Biochemist: The binder, a nanobody, covers a mostly helical surface of a Nif11 domain-containing protein from Cyanophyceae. Numbering is sequential along each chain, with no antibody scheme.

Target: MSSQVAQFHQQVLQDRTLVEQLRTAGNFQGFVHLTVKLGKEHGYNFTQREVETYVRRNMLTLIRQFS

Starting binder: EVQLVESGGGLVQPGGSLRLSCAASGFTFSSYDMSWVRQAPGKGLEWVSYILSYDGFANYADSVKGRFTISRDNSKNTLYLQMNSLRAEDTASYYCARVSFGNPEGRVWGQGTLVTVSS

Predicted starting complex, target first:
Amino acid sequence: MSSQVAQFHQQVLQDRTLVEQLRTAGNFQGFVHLTVKLGKEHGYNFTQREVETYVRRNMLTLIRQFS
Amino acid sequence: EVQLVESGGGLVQPGGSLRLSCAASGFTFSSYDMSWVRQAPGKGLEWVSYILSYDGFANYADSVKGRFTISRDNSKNTLYLQMNSLRAEDTASYYCARVSFGNPEGRVWGQGTLVTVSS
């Protein structure tokens, strides 16, 4: 079973509006903050710490997907 | 204007070391995550390392872990890559890049510095 952050990540990749919103993040902290905000708006219950952990582990993939 | 200028490349024997520098200007260097990317002759781009501005957390591609160290000196607006135990497979042009999850100002890279590892 994937984490809620991983589930949201997959939802984002299927939604061009979400991808374009996350492309405005700029840096690590911006990306984390925006992910928490958008996740909450889309019904997820994950924390800033959970997103930070996920982003550090997946930084290369996320740079490629959102640059 | 945003600029990144790499230096420190050259010819080195296997097992040798080099230290690459990247001089940054035109933006608040201390606010940006930074990375090194390389391109071997005739190959695609390969991510090497990144370093976060927030806390200095760094990570590396598996191919360079334990041999390369990324660091930054915000007082000098400079990013570094210490490369030890160099191998022929490390031969590439090395580019400094500003990490971006979107690039409203355009993509920012340097011109690159060539590292050749050869006997």

What sits on that surface?

Structural biologist: Hydrophobic target residues, including F28, F31, M59, L60 and I63, with a loop at G26 and N27 and a charged R56. The binder meets them mainly through CDR2 and CDR3. All structures and outcomes here are computed, with each effect inferred by comparing predicted interfaces, and none is measured.

Biochemist: How do S31->Y and Y50->W alter the interaction with the parent sequence's target?

Structural biologist: The predicted interaction is essentially unaltered, so the parent sequence stays. In CDR1, Y31 keeps the backbone hydrogen bond to target N27 and also leans against it. In CDR2, W50 gives up tyrosine's hydrogen bond to the target R56 backbone but touches target L60 as well as M59. Gains and losses may cancel.

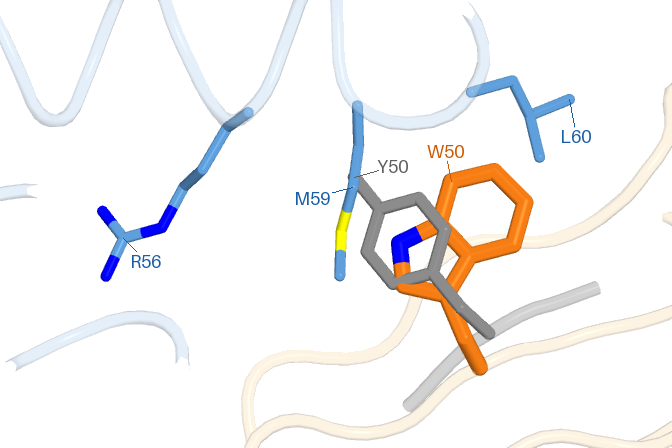
Y50->W near target R56, M59 and L60, with the old side chain gray, the new one orange and target residues blue. Only one of the repeated predictions is pictured each time, with dashes for its possible hydrogen bonds; a bond that most other predictions lack is treated as absent in the text.

Biochemist: Would S31->V with F101->N bind any differently?

Structural biologist: Yes, more weakly, the prediction says, and with no reliable placement. In the parent sequence, CDR3's F101 nestles among target F31, M59, L62 and I63. A small, polar asparagine probably fills that greasy site poorly, though the valine may contribute.

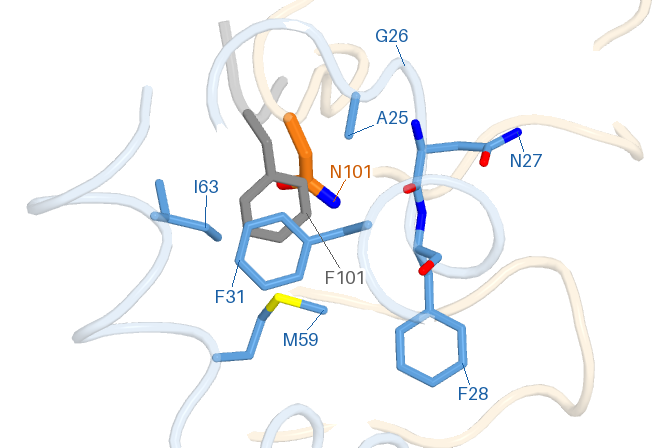
F101->N among target F28, F31, M59 and I63.

Biochemist: Do S31->A and F101->Y leave affinity intact?

Structural biologist: No, predicted affinity drops, and the docking is uncertain. Tyrosine keeps the ring but brings a hydroxyl into hydrophobic surroundings. Position 31 bonds to target N27 through its backbone, which alanine retains, so I suspect the tyrosine without being able to isolate it.

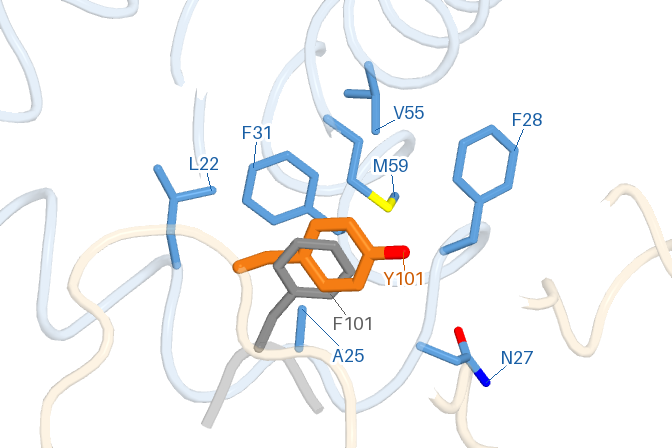
F101->Y among target F28, F31, V55 and M59.

Biochemist: Is the D55->R, F57->Y variant a stronger binder?

Structural biologist: No, it's predicted to be weaker, with no dependable pose. Both CDR2 positions face target R56: D55 forms a salt bridge and F57 lies against it. Arginine would replace that attraction with like-charge repulsion.

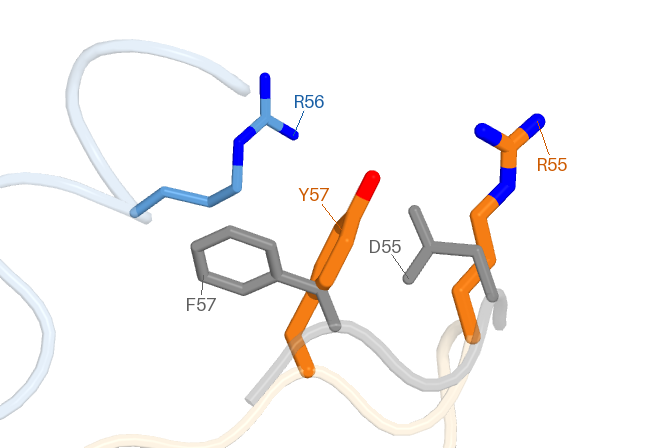
D55->R and F57->Y beside target R56.

Biochemist: What do L52->F and N103->F do to the interaction?

Structural biologist: The modelled interaction is diminished. CDR2's L52 rests against target F28 and R56, while CDR3's N103 grazes target R23. Larger rings may crowd these spots, but the variant's position is too uncertain to tell.

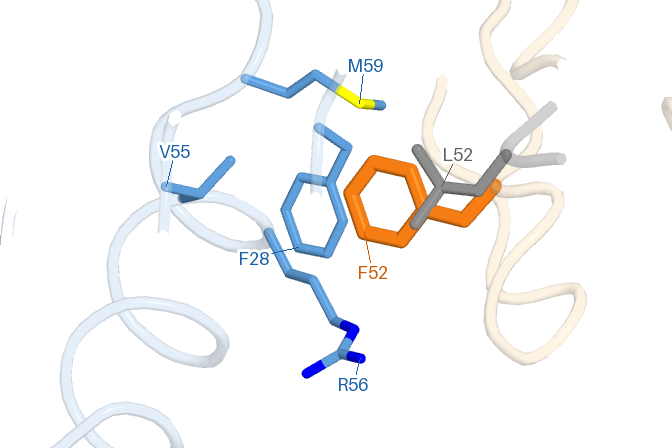
L52->F near target F28, V55, R56 and M59.

Biochemist: Would V99->E with G102->A change the binding?

Structural biologist: Yes, it's predicted to bind far more strongly, and this becomes the parent sequence. In CDR3, G102's backbone hydrogen bond to target F66 gives way to alanine nestling against target F31 and F66. E99 only brushes target I63, which valine lay against.

The binder also shifts. Its W47 and Y50 reach target I63, and F57 reaches target M59, while W47 leaves target L60 and the D33 and Y50 hydrogen bonds to the target backbone disappear. Better hydrophobic seating may explain the gain, but neither edit alone can be credited.

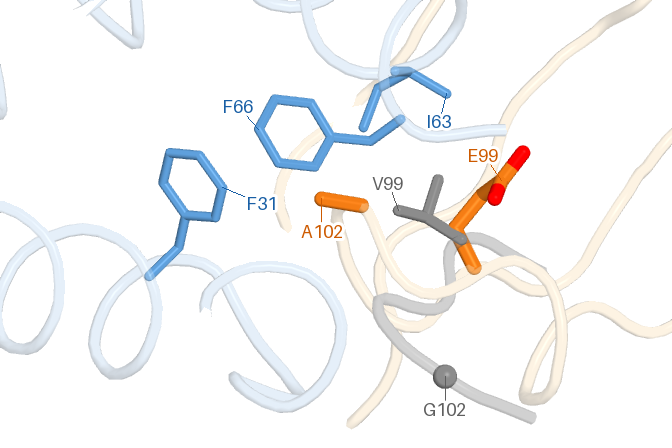
V99->E and G102->A near target F31, I63 and F66, with the old binder laid onto the new pose.

Biochemist: Does affinity survive D55->F and S100->L?

Structural biologist: No, computed affinity falls sharply, and no convincing complex emerges. Phenylalanine cannot form the salt bridge to target R56. CDR3's S100 only skims target G26, so there is little evident contact to lose there.

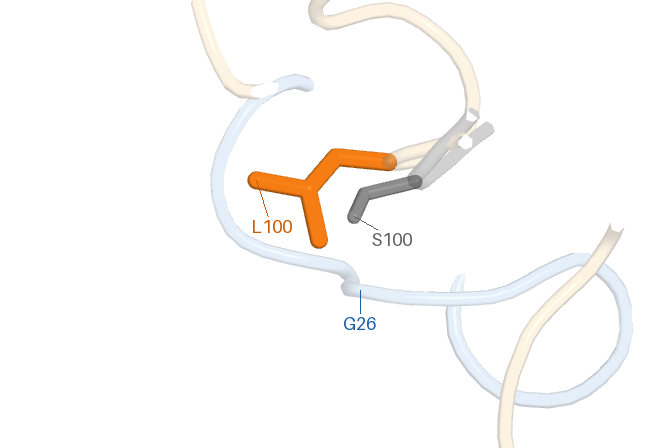
S100->L beside target G26.

Biochemist: Is the design with D55->N and A102->P stronger?

Structural biologist: No, it's predicted to be far weaker. Neutral N55 loses the salt bridge and finds no lasting partner. P102 adds target L22 and R23 to alanine's contacts, but the binder shifts. D33 regains its bond to the target F28 backbone, while Y50 leaves target L60 and I63, and F57 leaves target M59. The new contacts apparently don't compensate.

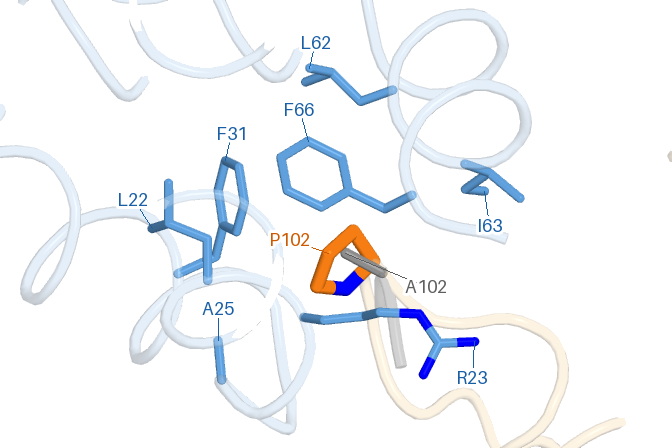
A102->P among target L22, R23, F31 and F66.

Biochemist: How do Y50->W and F101->S affect the interaction?

Structural biologist: It's greatly diminished in the prediction, with no trustworthy pose. Y50 covers target M59, L60 and I63, and F101 now sits among target N27, F28, F31, V55, M59 and I63. Serine would leave that site largely empty. It's the likelier cause, since W50 was tolerated earlier, albeit before the shift.

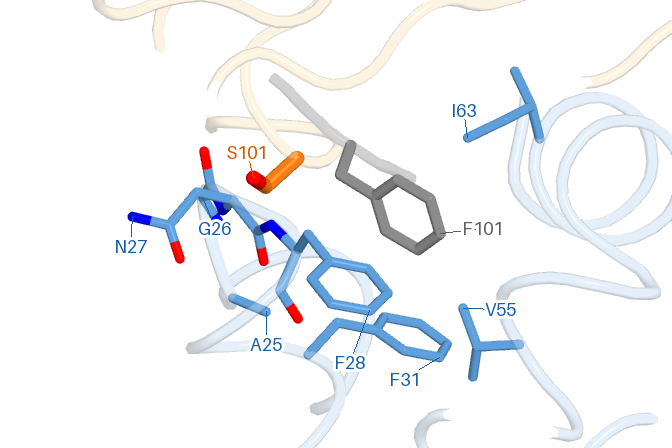
F101->S near target F28, F31, V55 and I63, with the variant laid onto the earlier pose.

Biochemist: Would D55->N with N59->T bind differently?

Structural biologist: Yes, far more weakly by prediction, and without a settled placement. The charge facing target R56 is gone again. The binder's N59, in CDR2, hydrogen bonds to the backbone of target M59 and L60, which the shorter, branched threonine may not reach.

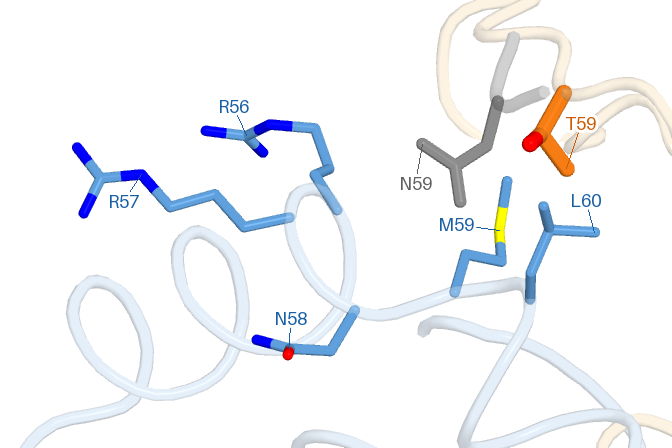
N59->T beside target R56, M59 and L60.

Biochemist: Do D55->E and F101->R preserve affinity?

Structural biologist: No, expected affinity plunges, and the docking is unreliable. Glutamate keeps the negative charge facing target R56, but arginine brings a charge to phenylalanine's hydrophobic site, which is probably the costlier change.

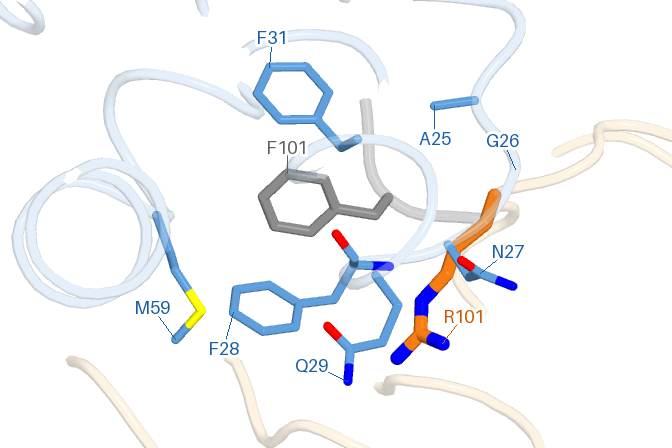
F101->R near target F28, F31 and M59, with the variant laid onto the earlier pose.

Biochemist: Do Y54->M and E105->K make a stronger binder?

Structural biologist: Yes, stronger in the prediction, and both enter the parent sequence. In CDR2, flexible M54 keeps tyrosine's contact with target Q29 and adds target F28. CDR3's position 105 has no persistent target contact with either charge, though nearby N103 gains a hydrogen bond to the target R23 backbone. Either edit could be responsible.

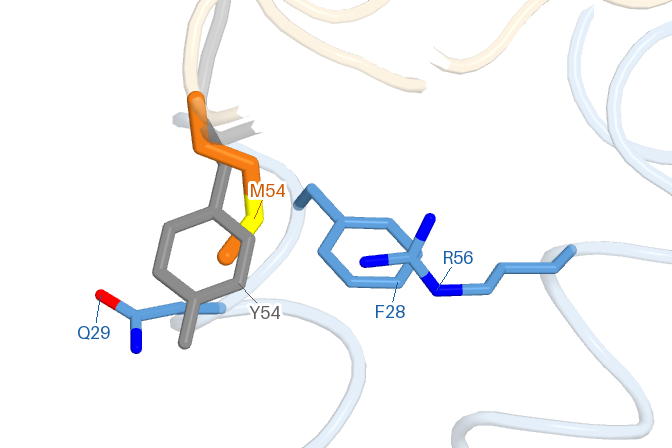
Y54->M near target F28, Q29 and R56.

Biochemist: What is the effect of N59->D and S100->R?

Structural biologist: The predicted interaction is enhanced, and both are carried forward. In this parent sequence, N59 bonds to the backbone of target R56 and M59, whereas D59 bonds to that of target M59 and L60. A carboxylate is a good acceptor for backbone NH groups, which may help. Framework W47 also regains target L60. R100 only grazes target G26, which serine lay against, so contacts don't explain any contribution from it.

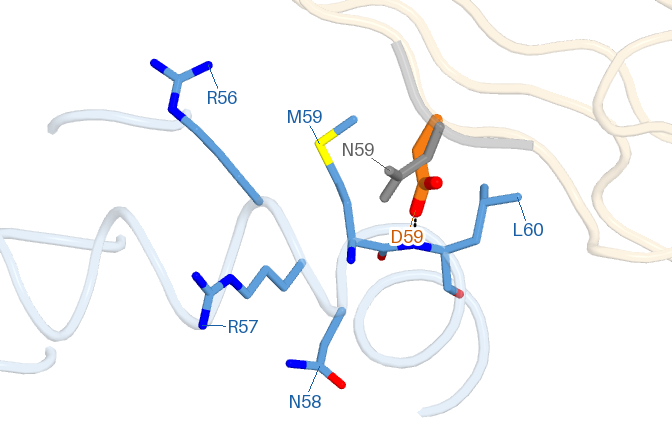
N59->D beside target R56, M59 and L60.

Biochemist: Would D59->N with A102->L bind any differently?

Structural biologist: Yes, more weakly in the model. N59 keeps the hydrogen bond to target M59 but loses the one to L60. L102 additionally reaches target L62 and I63, yet F101 loses target I63, W47 loses target L60, and CDR3's R107 loses its hydrogen bond to target S67. Leucine may be crowding its neighbors.

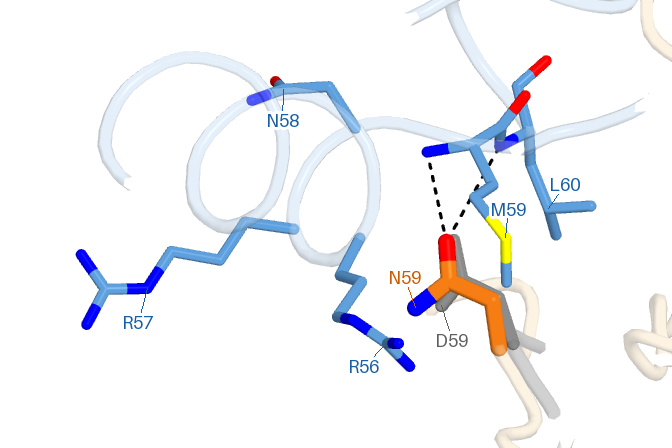
D59->N beside target R56, M59 and L60.

Biochemist: Is affinity intact with F101->L and R107->Y?

Structural biologist: No, predicted affinity drops steeply, with no credible pose. Leucine is hydrophobic but lacks the broad ring that lies among target F28, F31 and M59. Replacing R107 also removes the side chain that bonds to target S67.

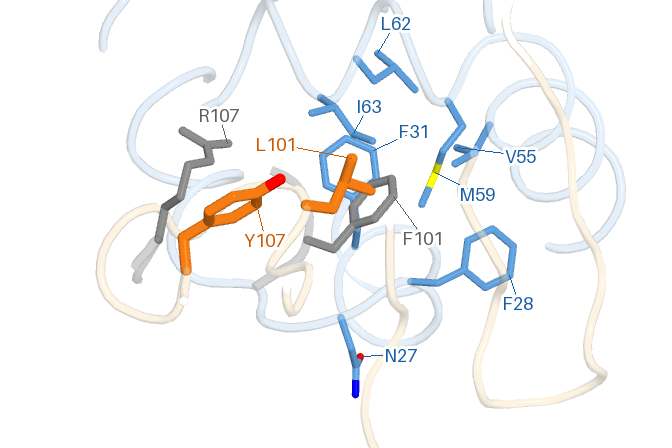
F101->L and R107->Y, with target F28, F31, M59 and I63.

Biochemist: Is the F101->Y, R107->P variant stronger?

Structural biologist: No, it's predicted to be much weaker, and its placement is doubtful. The hydroxyl again faces a hydrophobic site, while proline cannot donate a hydrogen bond to target S67 and may distort the base of CDR3.

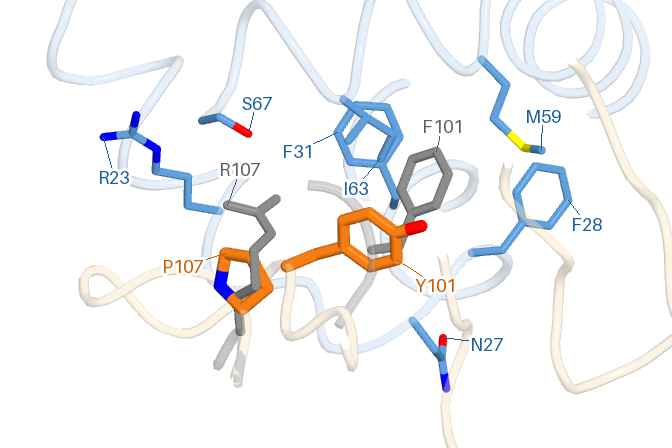
F101->Y and R107->P near target F28, F31 and S67, with the variant laid onto the earlier pose.

Biochemist: How do F57->I and P104->L alter the interaction?

Structural biologist: The computed interaction is greatly diminished. I57 still touches target R56 but loses target M59. In CDR3, P104 lies against target R23, F66 and S67, and leucine retains only S67. N103's bond to target R23 goes too, suggesting that proline's rigidity holds this stretch in place.

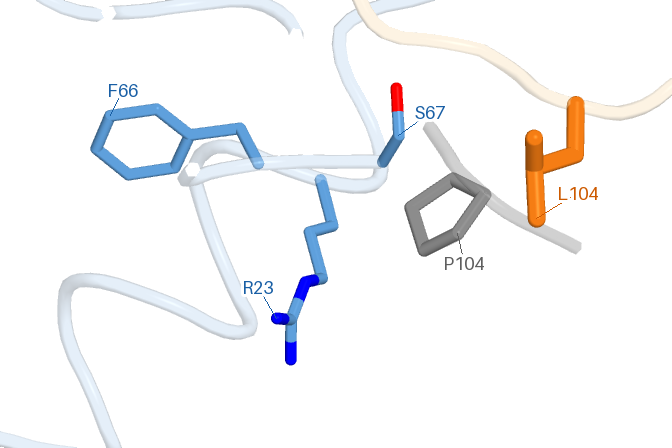
P104->L near target R23, F66 and S67.

Biochemist: Would R100->K with F101->Y change the binding?

Structural biologist: Yes, it's expected to be far weaker. K100 stays peripheral, skimming target A25 and G26. Y101 occupies phenylalanine's site but loses target M59, and W47 loses target L60. These modest changes don't fully explain so large a drop, though every design carrying Y101 fares worse.

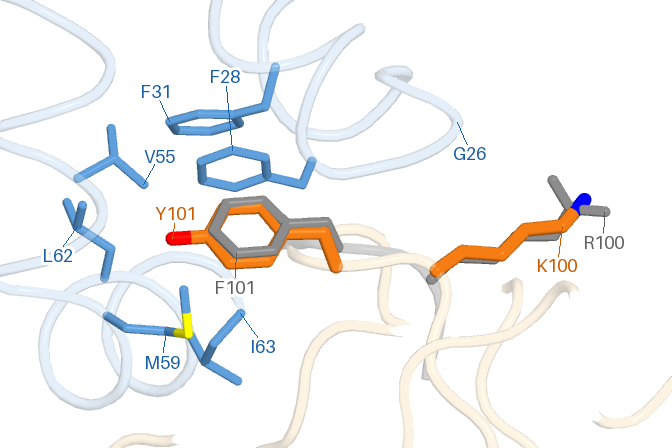
R100->K and F101->Y near target G26, F28, F31 and M59.

Biochemist: Do D55->E and P104->E leave affinity intact?

Structural biologist: No, modelled affinity falls a long way, although E55 keeps the salt bridge to target R56. E104, like leucine, loses target R23 and F66, which again points toward the missing proline. But M54 also loses target F28, and D59 its bond to target M59, so the longer acid at 55 may be disturbing CDR2.

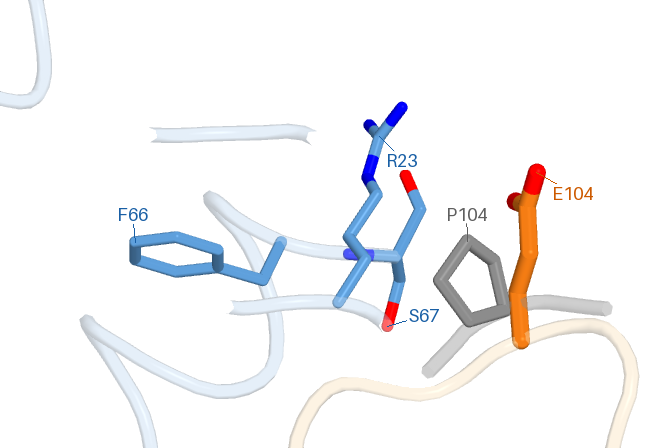
P104->E near target R23, F66 and S67.

Biochemist: Which design is best overall?

Structural biologist: The one carrying Y54->M, N59->D, V99->E, S100->R, G102->A and E105->K. It's predicted to bind far better than the start, with a confidently modelled interface.

Final binder: EVQLVESGGGLVQPGGSLRLSCAASGFTFSSYDMSWVRQAPGKGLEWVSYILSMDGFADYADSVKGRFTISRDNSKNTLYLQMNSLRAEDTASYYCARERFANPKGRVWGQGTLVTVSS

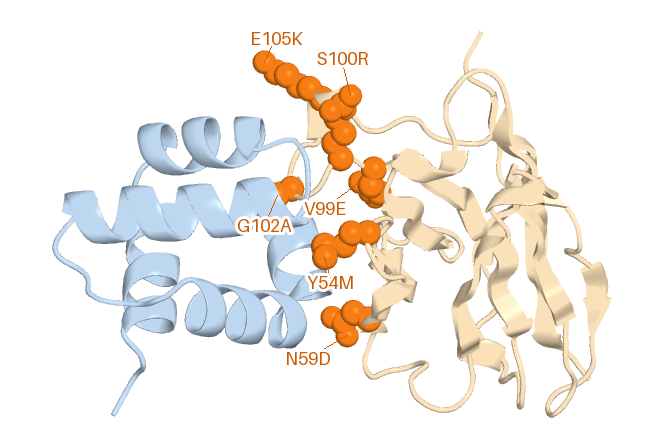
The whole final complex, with the target pale blue, the binder pale orange and the side chains that differ from the start as orange spheres.

Biochemist: So what does this target want from a binder?

Structural biologist: Edits came in pairs, so individual roles are inferences. The predictions favor phenylalanine at binder position 101, among target F28, F31, V55, M59 and I63, followed by a small alanine at 102 against target F31 and F66. Proline at 104 covers target R23 and F66, with N103 and R107 supplying hydrogen bonds at the edge.

Elsewhere, they favor aromatic W47, Y50 and F57 across target M59, L60 and I63, and flexible hydrophobic L52 and M54 against target F28. Aspartate suits both 55, facing target R56, and 59, facing the target backbone. E99, R100 and K105 accompany gains without clear contacts to explain them.

The changes to avoid are replacing F101, even with tyrosine or leucine, removing the negative charge at 55, enlarging A102, and giving up P104 or R107.